The target is an unannotated protein from an unclassified Rathayibacter, possibly just one domain of it.

Target sequence: MGNVLGDLTLDLGWTPFLVESDVLSGWPELVGPDIAERTTAEGIADGTLTVLCESTAWATQLRMLGPEILTRLRAAFPEADITALKFRGPDQPSWKHGIRSVPGRGPRDTFG

Starting binder sequence: SFPYEFKNSREALEFIMYIIKENGIEDYDAIEELIRSFIERAEEAGKPQQARRFRFIYEFIKRLRQ

Predicted complex (target, then binder):
Amino acid sequence: MGNVLGDLTLDLGWTPFLVESDVLSGWPELVGPDIAERTTAEGIADGTLTVLCESTAWATQLRMLGPEILTRLRAAFPEADITALKFRGPDQPSWKHGIRSVPGRGPRDTFG
Amino acid sequence: SFPYEFKNSREALEFIMYIIKENGIEDYDAIEELIRSFIERAEEAGKPQQARRFRFIYEFIKRLRQ
Repeated sequence: MGNVLGDLTLDLGWTPFLVESDVLSGWPELVGPDIAERTTAEGIADGTLTVLCESTAWATQLRMLGPEILTRLRAAFPEADITALKFRGPDQPSWKHGIRSVPGRGPRDTFG
Repeated sequence: SFPYEFKNSREALEFIMYIIKENGIEDYDAIEELIRSFIERAEEAGKPQQARRFRFIYEFIKRLRQ
């Protein structure tokens, strides 16, 4: 028990979980209450932070702000190595792109 | 009350580990209850970011138990 938690503390100092946790827990303060209320930061995979938006209109709006938000994210959480933002609306399927991503062969436009 | 201002999730985790060690807590159920109490205390103190840190630590602990 104690050794496991001790090992977790040492390992968690460099693990992506703690870095991801800081990003996700800090998202509301980074973007402010109006945006935070309408979004959920879901996780980081392959350098991309995925953010679920309550509507497609919000997803469209936030994509326009994406470069500024990404700049803030990289400044606030440099250890997260975030290189891109993905804003998805309520009807888009959520899938994880970790080790199983299929680059270059997928749909050119997976809308719908 | 919740007077703490953690700079990151590592500090929050180290704080929980300190309490676990000082009180001899060895049961995962007790650890989860402790974390949940800090979530509530942080929210009542108007520190939602601190509460979210503990929520993520709580979820991480649950995954380790599986």

All structures and binding changes here are computed from modelled interfaces, not measured.

## Round 1: Y28T and F60I

Two aromatic residues of the binder become smaller ones, Y28T in helix 2 and F60I in helix 3. The starting design has no reliable placement on the target, so neither old residue has contacts to report. Predicted binding is weaker. The variant cannot be placed reliably either, which leaves the comparison uncertain and unexplained, and the starting design remains the parent sequence.

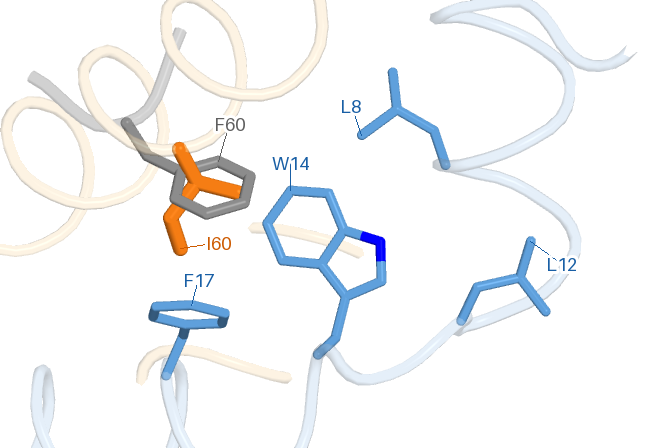
F60I near target L8, L12, W14 and F17, with the old side chain in gray, the new one in orange and target residues in blue. In every panel, a dashed line is a polar contact in that particular model; some don't hold up in repeat predictions, and the text doesn't count them.

## Round 2: R53L

R53L replaces a positive charge in binder helix 3 with a hydrophobic side chain, again at a position with no established partner. The variant is predicted to bind worse. Its position on the target is still uncertain, so no contact accounts for the difference, and R53 stays.

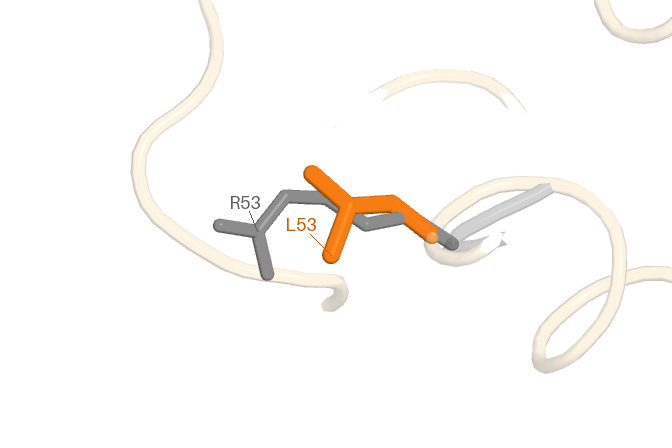
R53L with the old binder overlaid on the new pose, and no target residue near enough to draw.

## Round 3: F56L

F56L trades an aromatic ring in binder helix 3, whose contacts are likewise unknown, for a smaller aliphatic side chain. The result is a large predicted gain. The binder now takes a well-defined position, with L56 nestled against target F17, S21 and L24. Leucine probably fits a mostly hydrophobic spot where the rigid ring does not, letting the rest of the binder settle. This variant becomes the parent sequence.

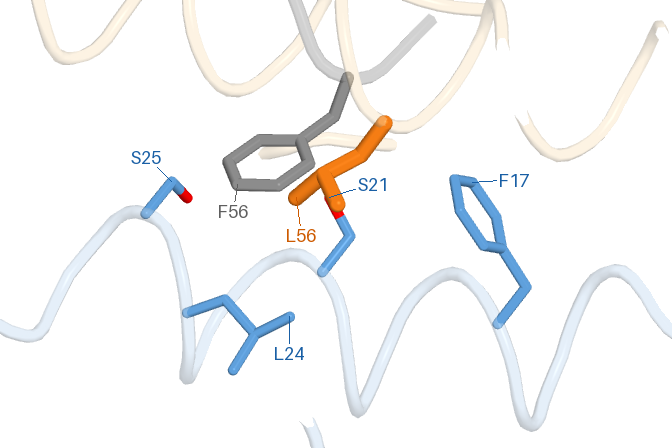
F56L with target F17, S21, L24 and S25.

## Round 4: E26S and D27L

E26S and D27L remove two acids from the loop between binder helices 1 and 2, both of which only graze target V4. Predicted binding is much weaker, and the pair is dropped.

S26 still brushes V4, while L27 finds no consistent partner. Binder S9 gains contact with target L18, but the loop's neighbors lose theirs: binder K21 leaves target L5, binder I31 leaves target V4, and binder Y28 loses its hydrogen bond to target D7. The loop may matter mainly for positioning these residues.

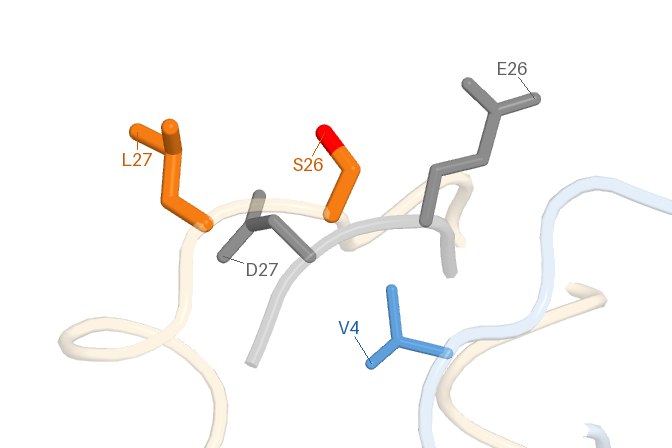
E26S and D27L beside target V4.

## Round 5: S9T

S9T adds a methyl group to a serine in binder helix 1. That serine hydrogen-bonds to target S21 and D22, and its backbone also bonds to D22. The mutation is predicted to destabilize the complex greatly, and the binder loses its defined placement. Since threonine keeps the hydroxyl, the likely problem is that its extra branch crowds a closely fitted polar site. S9 is retained.

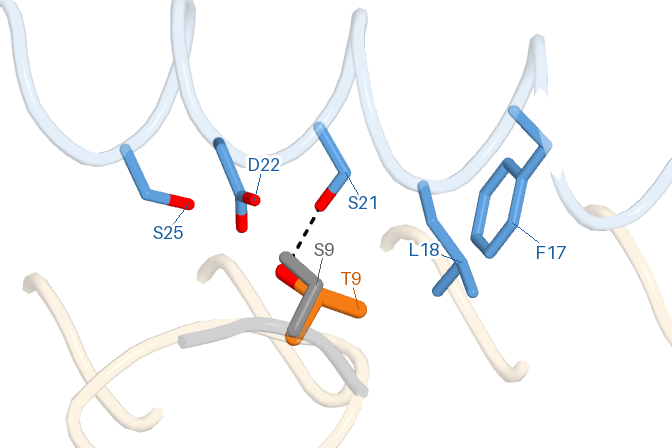
S9T with target F17, L18, S21, D22 and S25.

## Round 6: M17L and I61L

M17L in binder helix 1 comes with I61L in helix 3. M17 lies against target L8 and T9, and I61 also meets L8. The pair gives a predicted loss and is not kept.

Both leucines still touch target L8, but position 17 no longer reaches T9, and binder F60 loses contact with target G13. Methionine's length and the branching of isoleucine may suit this patch better, though the two effects cannot be separated.

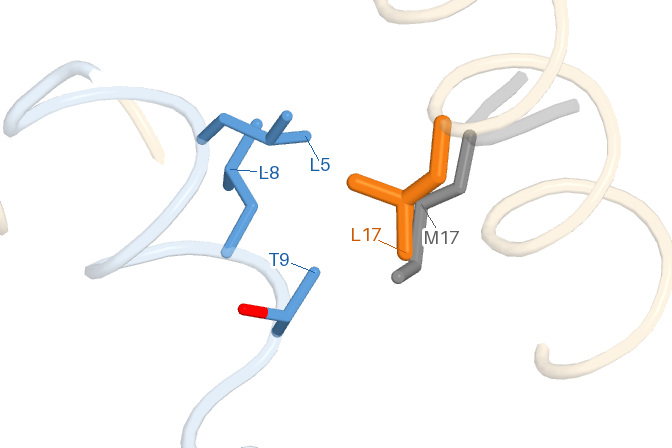
M17L with target L5, L8 and T9.

## Round 7: Q49H and R52Y

Q49H and R52Y put rings on binder helix 3. Q49 rests against target S25 and hydrogen-bonds to its backbone, while R52 touches S25 and bonds to the backbone of target A41. This variant is predicted to bind far worse, with no dependable placement. Long, flexible hydrogen-bond donors can reach backbone groups that stiffer rings may miss, although either mutation could be responsible. The parent sequence is unchanged.

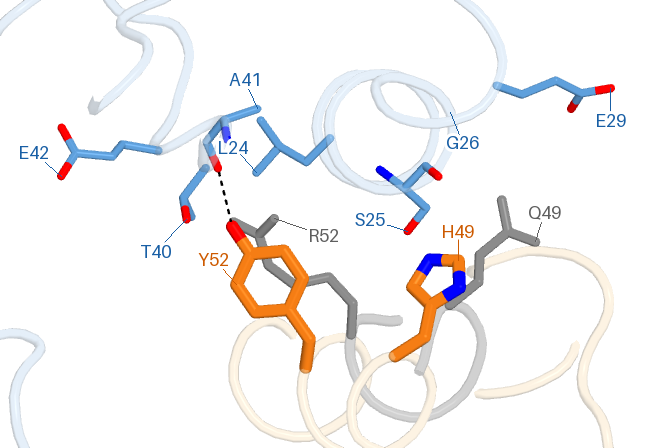
R52Y and Q49H with target L24, S25, G26, E29, T40, A41 and E42.

## Round 8: R53H and I57W

R53H and I57W fall one turn apart in binder helix 3. R53 forms a salt bridge with target D22 and a hydrogen bond with S25, and I57 leans on target F17. A large predicted loss follows, and the binding arrangement becomes uncertain. Histidine is shorter than arginine and mostly uncharged, so it is a poor substitute in a salt bridge, while tryptophan may be too bulky beside F17. Neither is carried forward.

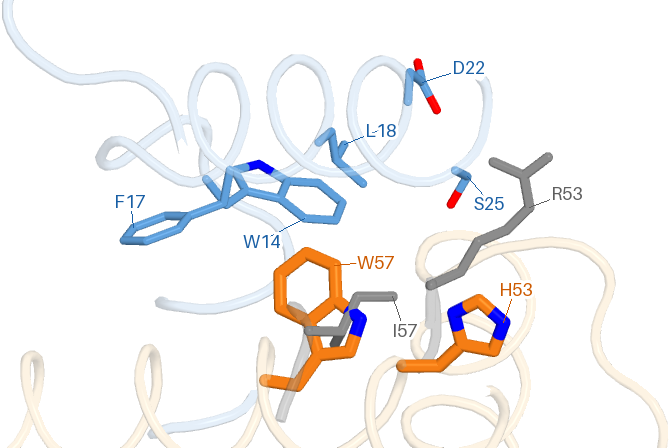
I57W and R53H with target W14, F17, L18, D22 and S25.

## Round 9: L56F and L64F

L56F and L64F enlarge two leucines in binder helix 3. L56 sits against target F17, S21 and L24, and L64 against target L12. Predicted binding is much weaker, and the model can no longer place the binder reliably. Round 3 suggests that restoring F56 is enough to explain this, so little is learned about position 64. Both leucines stay.

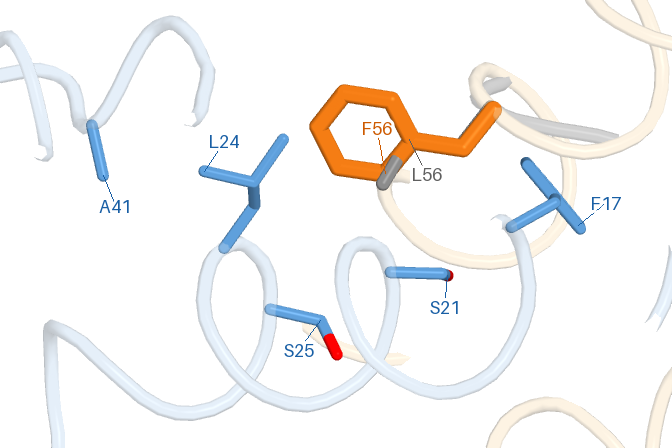
L56F overlaid on the parent's pose, with target F17, S21, L24, S25 and A41.

## Round 10: I20F and L56S

I20F enlarges a residue of binder helix 1 that touches target L5, and L56S shrinks the leucine that meets target F17, S21 and L24. Together they are predicted to destabilize the complex severely. No clear binding position remains, and the variant is discarded. Serine probably leaves the hydrophobic spot underfilled, though the ring at position 20 may also contribute.

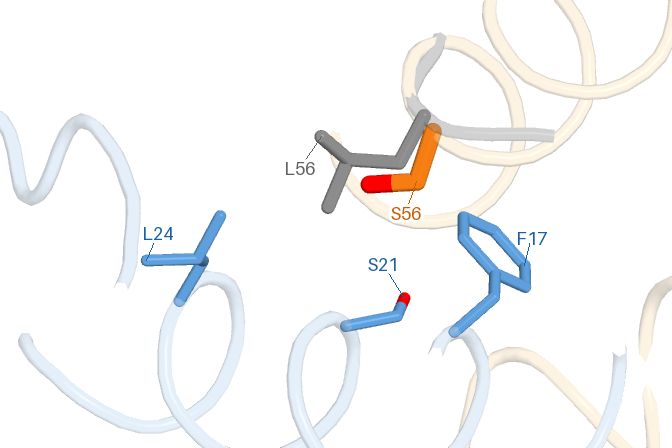
L56S overlaid on the parent's pose, with target F17, S21 and L24.

## Round 11: R10L and R52L

R10L and R52L turn two binder arginines into leucines. R10, in helix 1, lies along target L18, while R52 contacts target S25 and hydrogen-bonds to the A41 backbone. The variant is predicted to bind much worse and lacks a settled placement. Leucine's side chain cannot make that hydrogen bond, and losing two positive charges may reduce attraction to the target's acidic residues. Both arginines are kept.

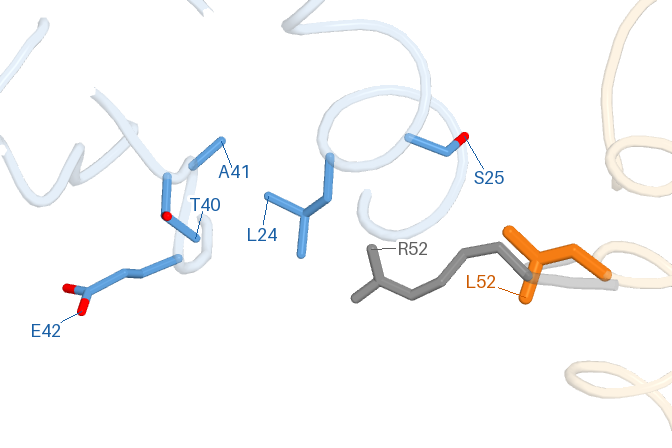
R52L with target L24, S25, T40, A41 and E42.

## Round 12: I20K and L56F

I20K puts a charge on the binder position that touches target L5, and L56F returns a ring to the site at target F17, S21 and L24. The predicted loss is large. As in every design so far with F56, the binder's position is unresolved, so the lysine cannot be judged separately. The parent sequence stands.

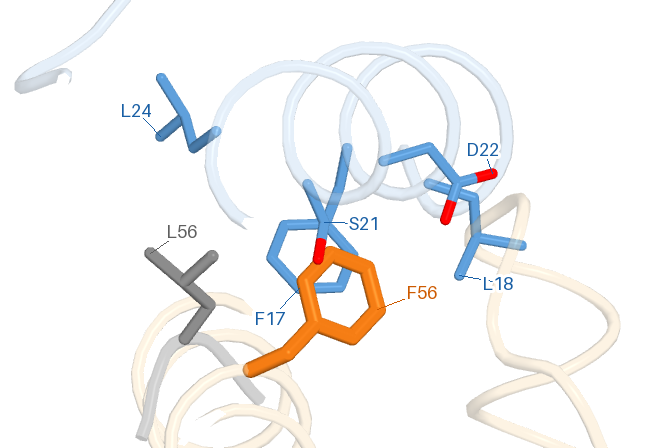
L56F overlaid on the parent's pose, with target F17, L18, S21, D22 and L24.

## Round 13: I61V

I61V removes a single carbon from the side chain in binder helix 3 that rests on target L8. Predicted binding becomes far weaker. V61 only skims L8, and the effect spreads: binder I20 loses target L5, and binder L64 loses target L12. Isoleucine's full length seems to support the whole hydrophobic cluster here, and it is retained.

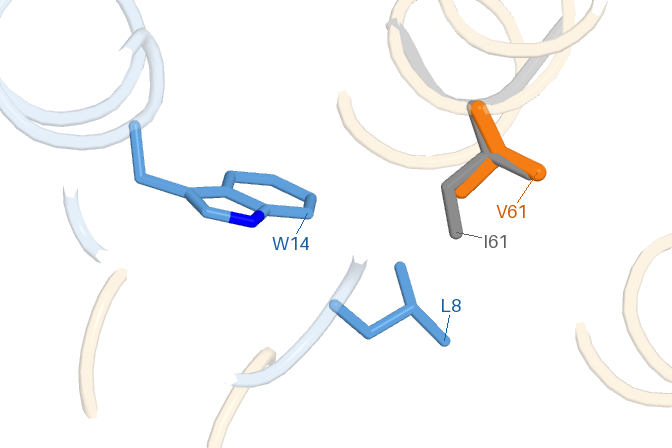
I61V with target L8 and W14.

## Round 14: Q49V and L56Y

Q49V and L56Y both alter binder helix 3. Q49 touches target S25 and bonds to its backbone, and L56 contacts target F17, S21 and L24. The combination brings a large predicted loss and is set aside.

V49 hardly reaches S25, and Y56 keeps S21 and L24 but loses F17. Binder S9 picks up target L18, yet binder R52 and R53 lose their hydrogen bonds to the target's A41 backbone and S25, respectively. The bulky ring may displace helix 3, with valine's inability to replace the glutamine bond adding to the cost.

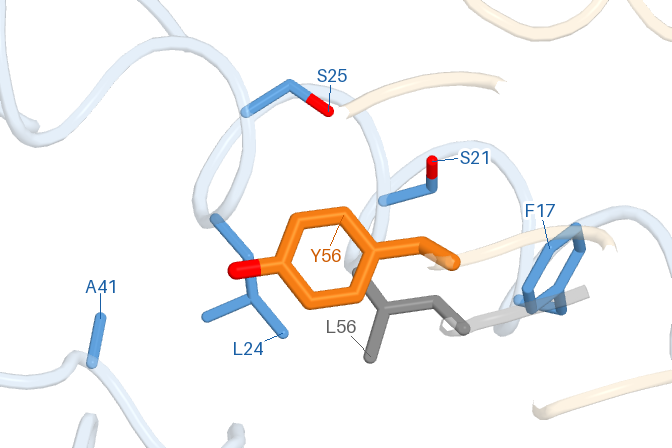
L56Y with target F17, S21, L24, S25 and A41.

## Round 15: S9N

S9N offers an amide in place of the binder hydroxyl at the site bonded to target S21 and D22. The complex is predicted to be greatly destabilized, and its arrangement is no longer well defined. Asparagine and threonine can both form hydrogen bonds, but both are larger than serine, which points to a size limit. S9 stays.

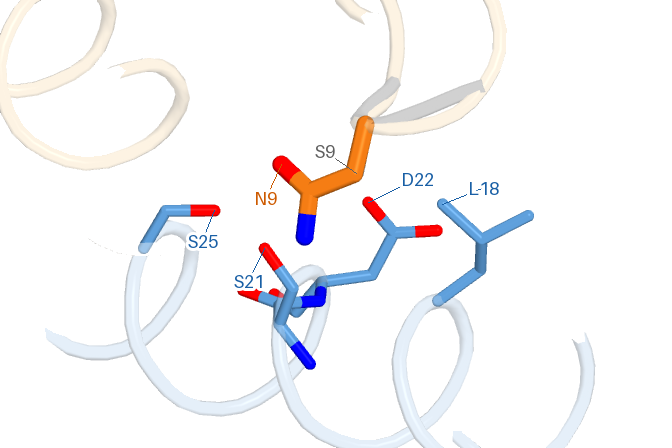
S9N overlaid on the parent's pose, with target L18, S21, D22 and S25.

## Round 16: P3H and N8S

P3H and N8S lie in the loop leading into binder helix 1. P3 has no consistent contact with the target, and N8 only brushes target D22. Predicted binding is stronger, and both mutations join F56L in the parent sequence.

H3 has no regular partner either, and S8 touches D22 just as lightly, so their contacts do not explain the gain. Serine might cap the helix in a way that positions binder S9 better, but neither mutation is tested alone.

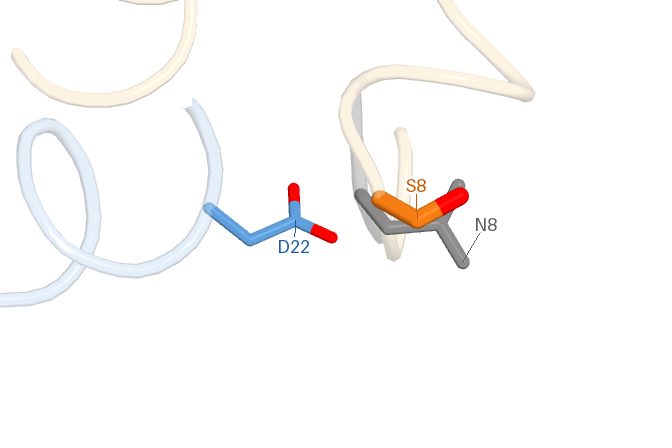
N8S beside target D22.

## Round 17: S9T

S9T is now made next to the new S8, with binder S9 still hydrogen-bonded to target S21 and D22. The variant is predicted to bind far worse and again cannot be placed with confidence. The altered loop apparently makes no room for the methyl group, and serine is kept.

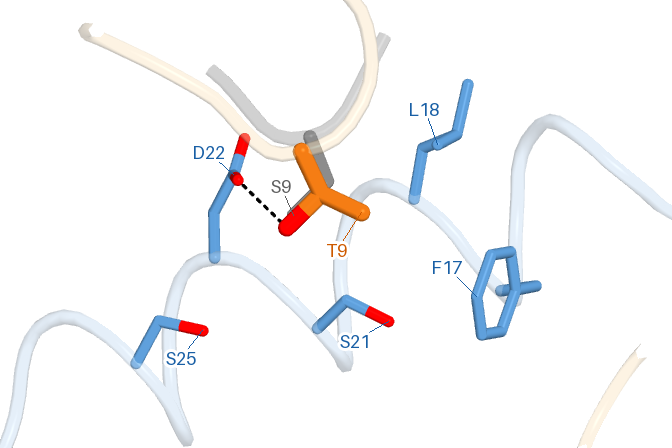
S9T with target F17, L18, S21, D22 and S25.

## Round 18: K21E

K21E reverses the charge of a residue in binder helix 1 that lies against target L5. Predicted binding is essentially unchanged. E21 keeps the L5 contact, binder L64 gains one with target W14, and binder R52 loses a hydrogen bond to the target's L24 backbone. The contact at position 21 probably uses the side chain's hydrocarbon stem, which both residues have. With no clear gain, K21 remains.

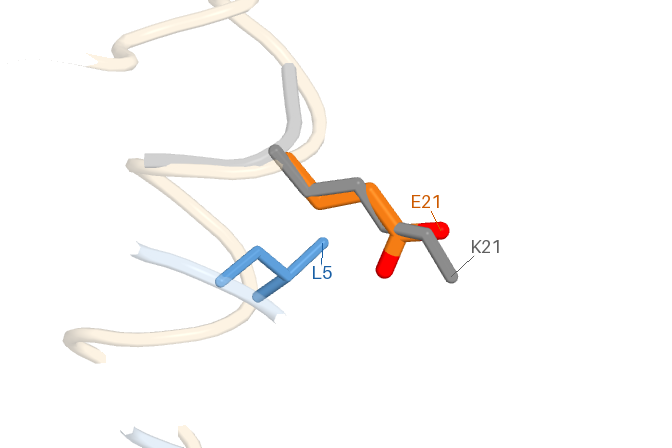
K21E beside target L5.

## Round 19: R53Y and L56S

R53Y and L56S change neighboring positions on the face of binder helix 3. R53 pairs with target D22 and hydrogen-bonds to S25, while L56 meets target F17, S21 and L24. Predicted binding is much weaker, and neither mutation is adopted.

Y53 touches D22 without a salt bridge, and S56 exchanges leucine's packing for a hydrogen bond to S21. Binder S9 gains target L18 but loses its own bond to S21, and binder Q49 lets go of target S25. The new hydrogen bond seems a poor trade for the lost charge pairing and hydrophobic contact.

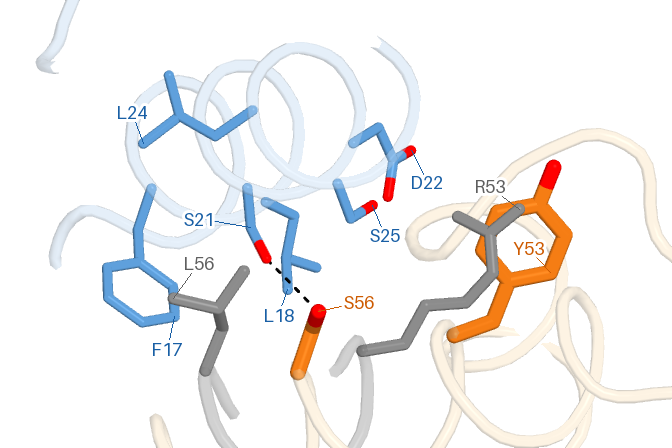
L56S and R53Y with target F17, L18, S21, D22, L24 and S25.

## The final design

The best design is the round 16 variant, carrying P3H, N8S and F56L. It has a confidently modelled interface and is predicted to bind far better than the start.

Final binder sequence: SFHYEFKSSREALEFIMYIIKENGIEDYDAIEELIRSFIERAEEAGKPQQARRFRLIYEFIKRLRQ

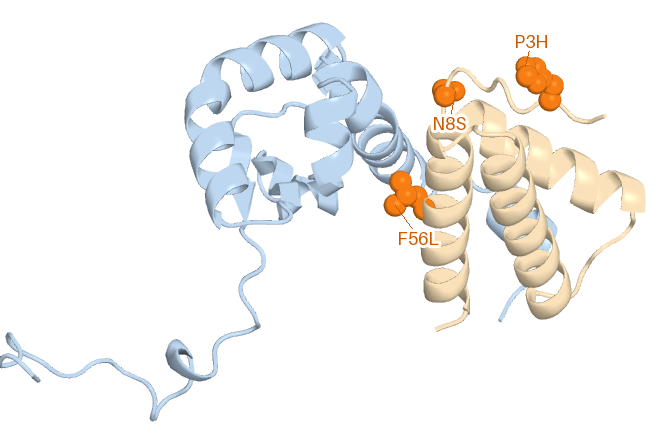
The final complex, with the target in pale blue, the binder in pale orange and the side chains that differ from the start as orange spheres.

## What the target wants

The predictions favor closely sized hydrophobic side chains along the target's helical surface. The clearest case is leucine at binder position 56, against target F17, S21 and L24: every variant with phenylalanine, tyrosine or serine there fares much worse. Binder I61 meets target L8 and W14, and shortening it to valine is costly. Binder L13, I57 and F60 cover target W14, F17 and L18 between them, with binder R10 also on L18 and M17 on L8.

Around that core, the predictions favor a small serine at binder position 9 for target S21 and D22, with threonine and asparagine best avoided. They also favor long hydrogen-bond donors on helix 3: binder R53 for target D22 and S25, Q49 for the S25 backbone, and R52 for the L24 and A41 backbones. Variants with rings or aliphatic residues at these positions all lose predicted binding, though mostly alongside a second mutation.

At the other end, binder Y28 and I31 hold target V4, and Y28 bonds to target D7. The E26 and D27 loop beside them appears best left intact, while binder position 21, against target L5, tolerates either lysine or glutamate in the model.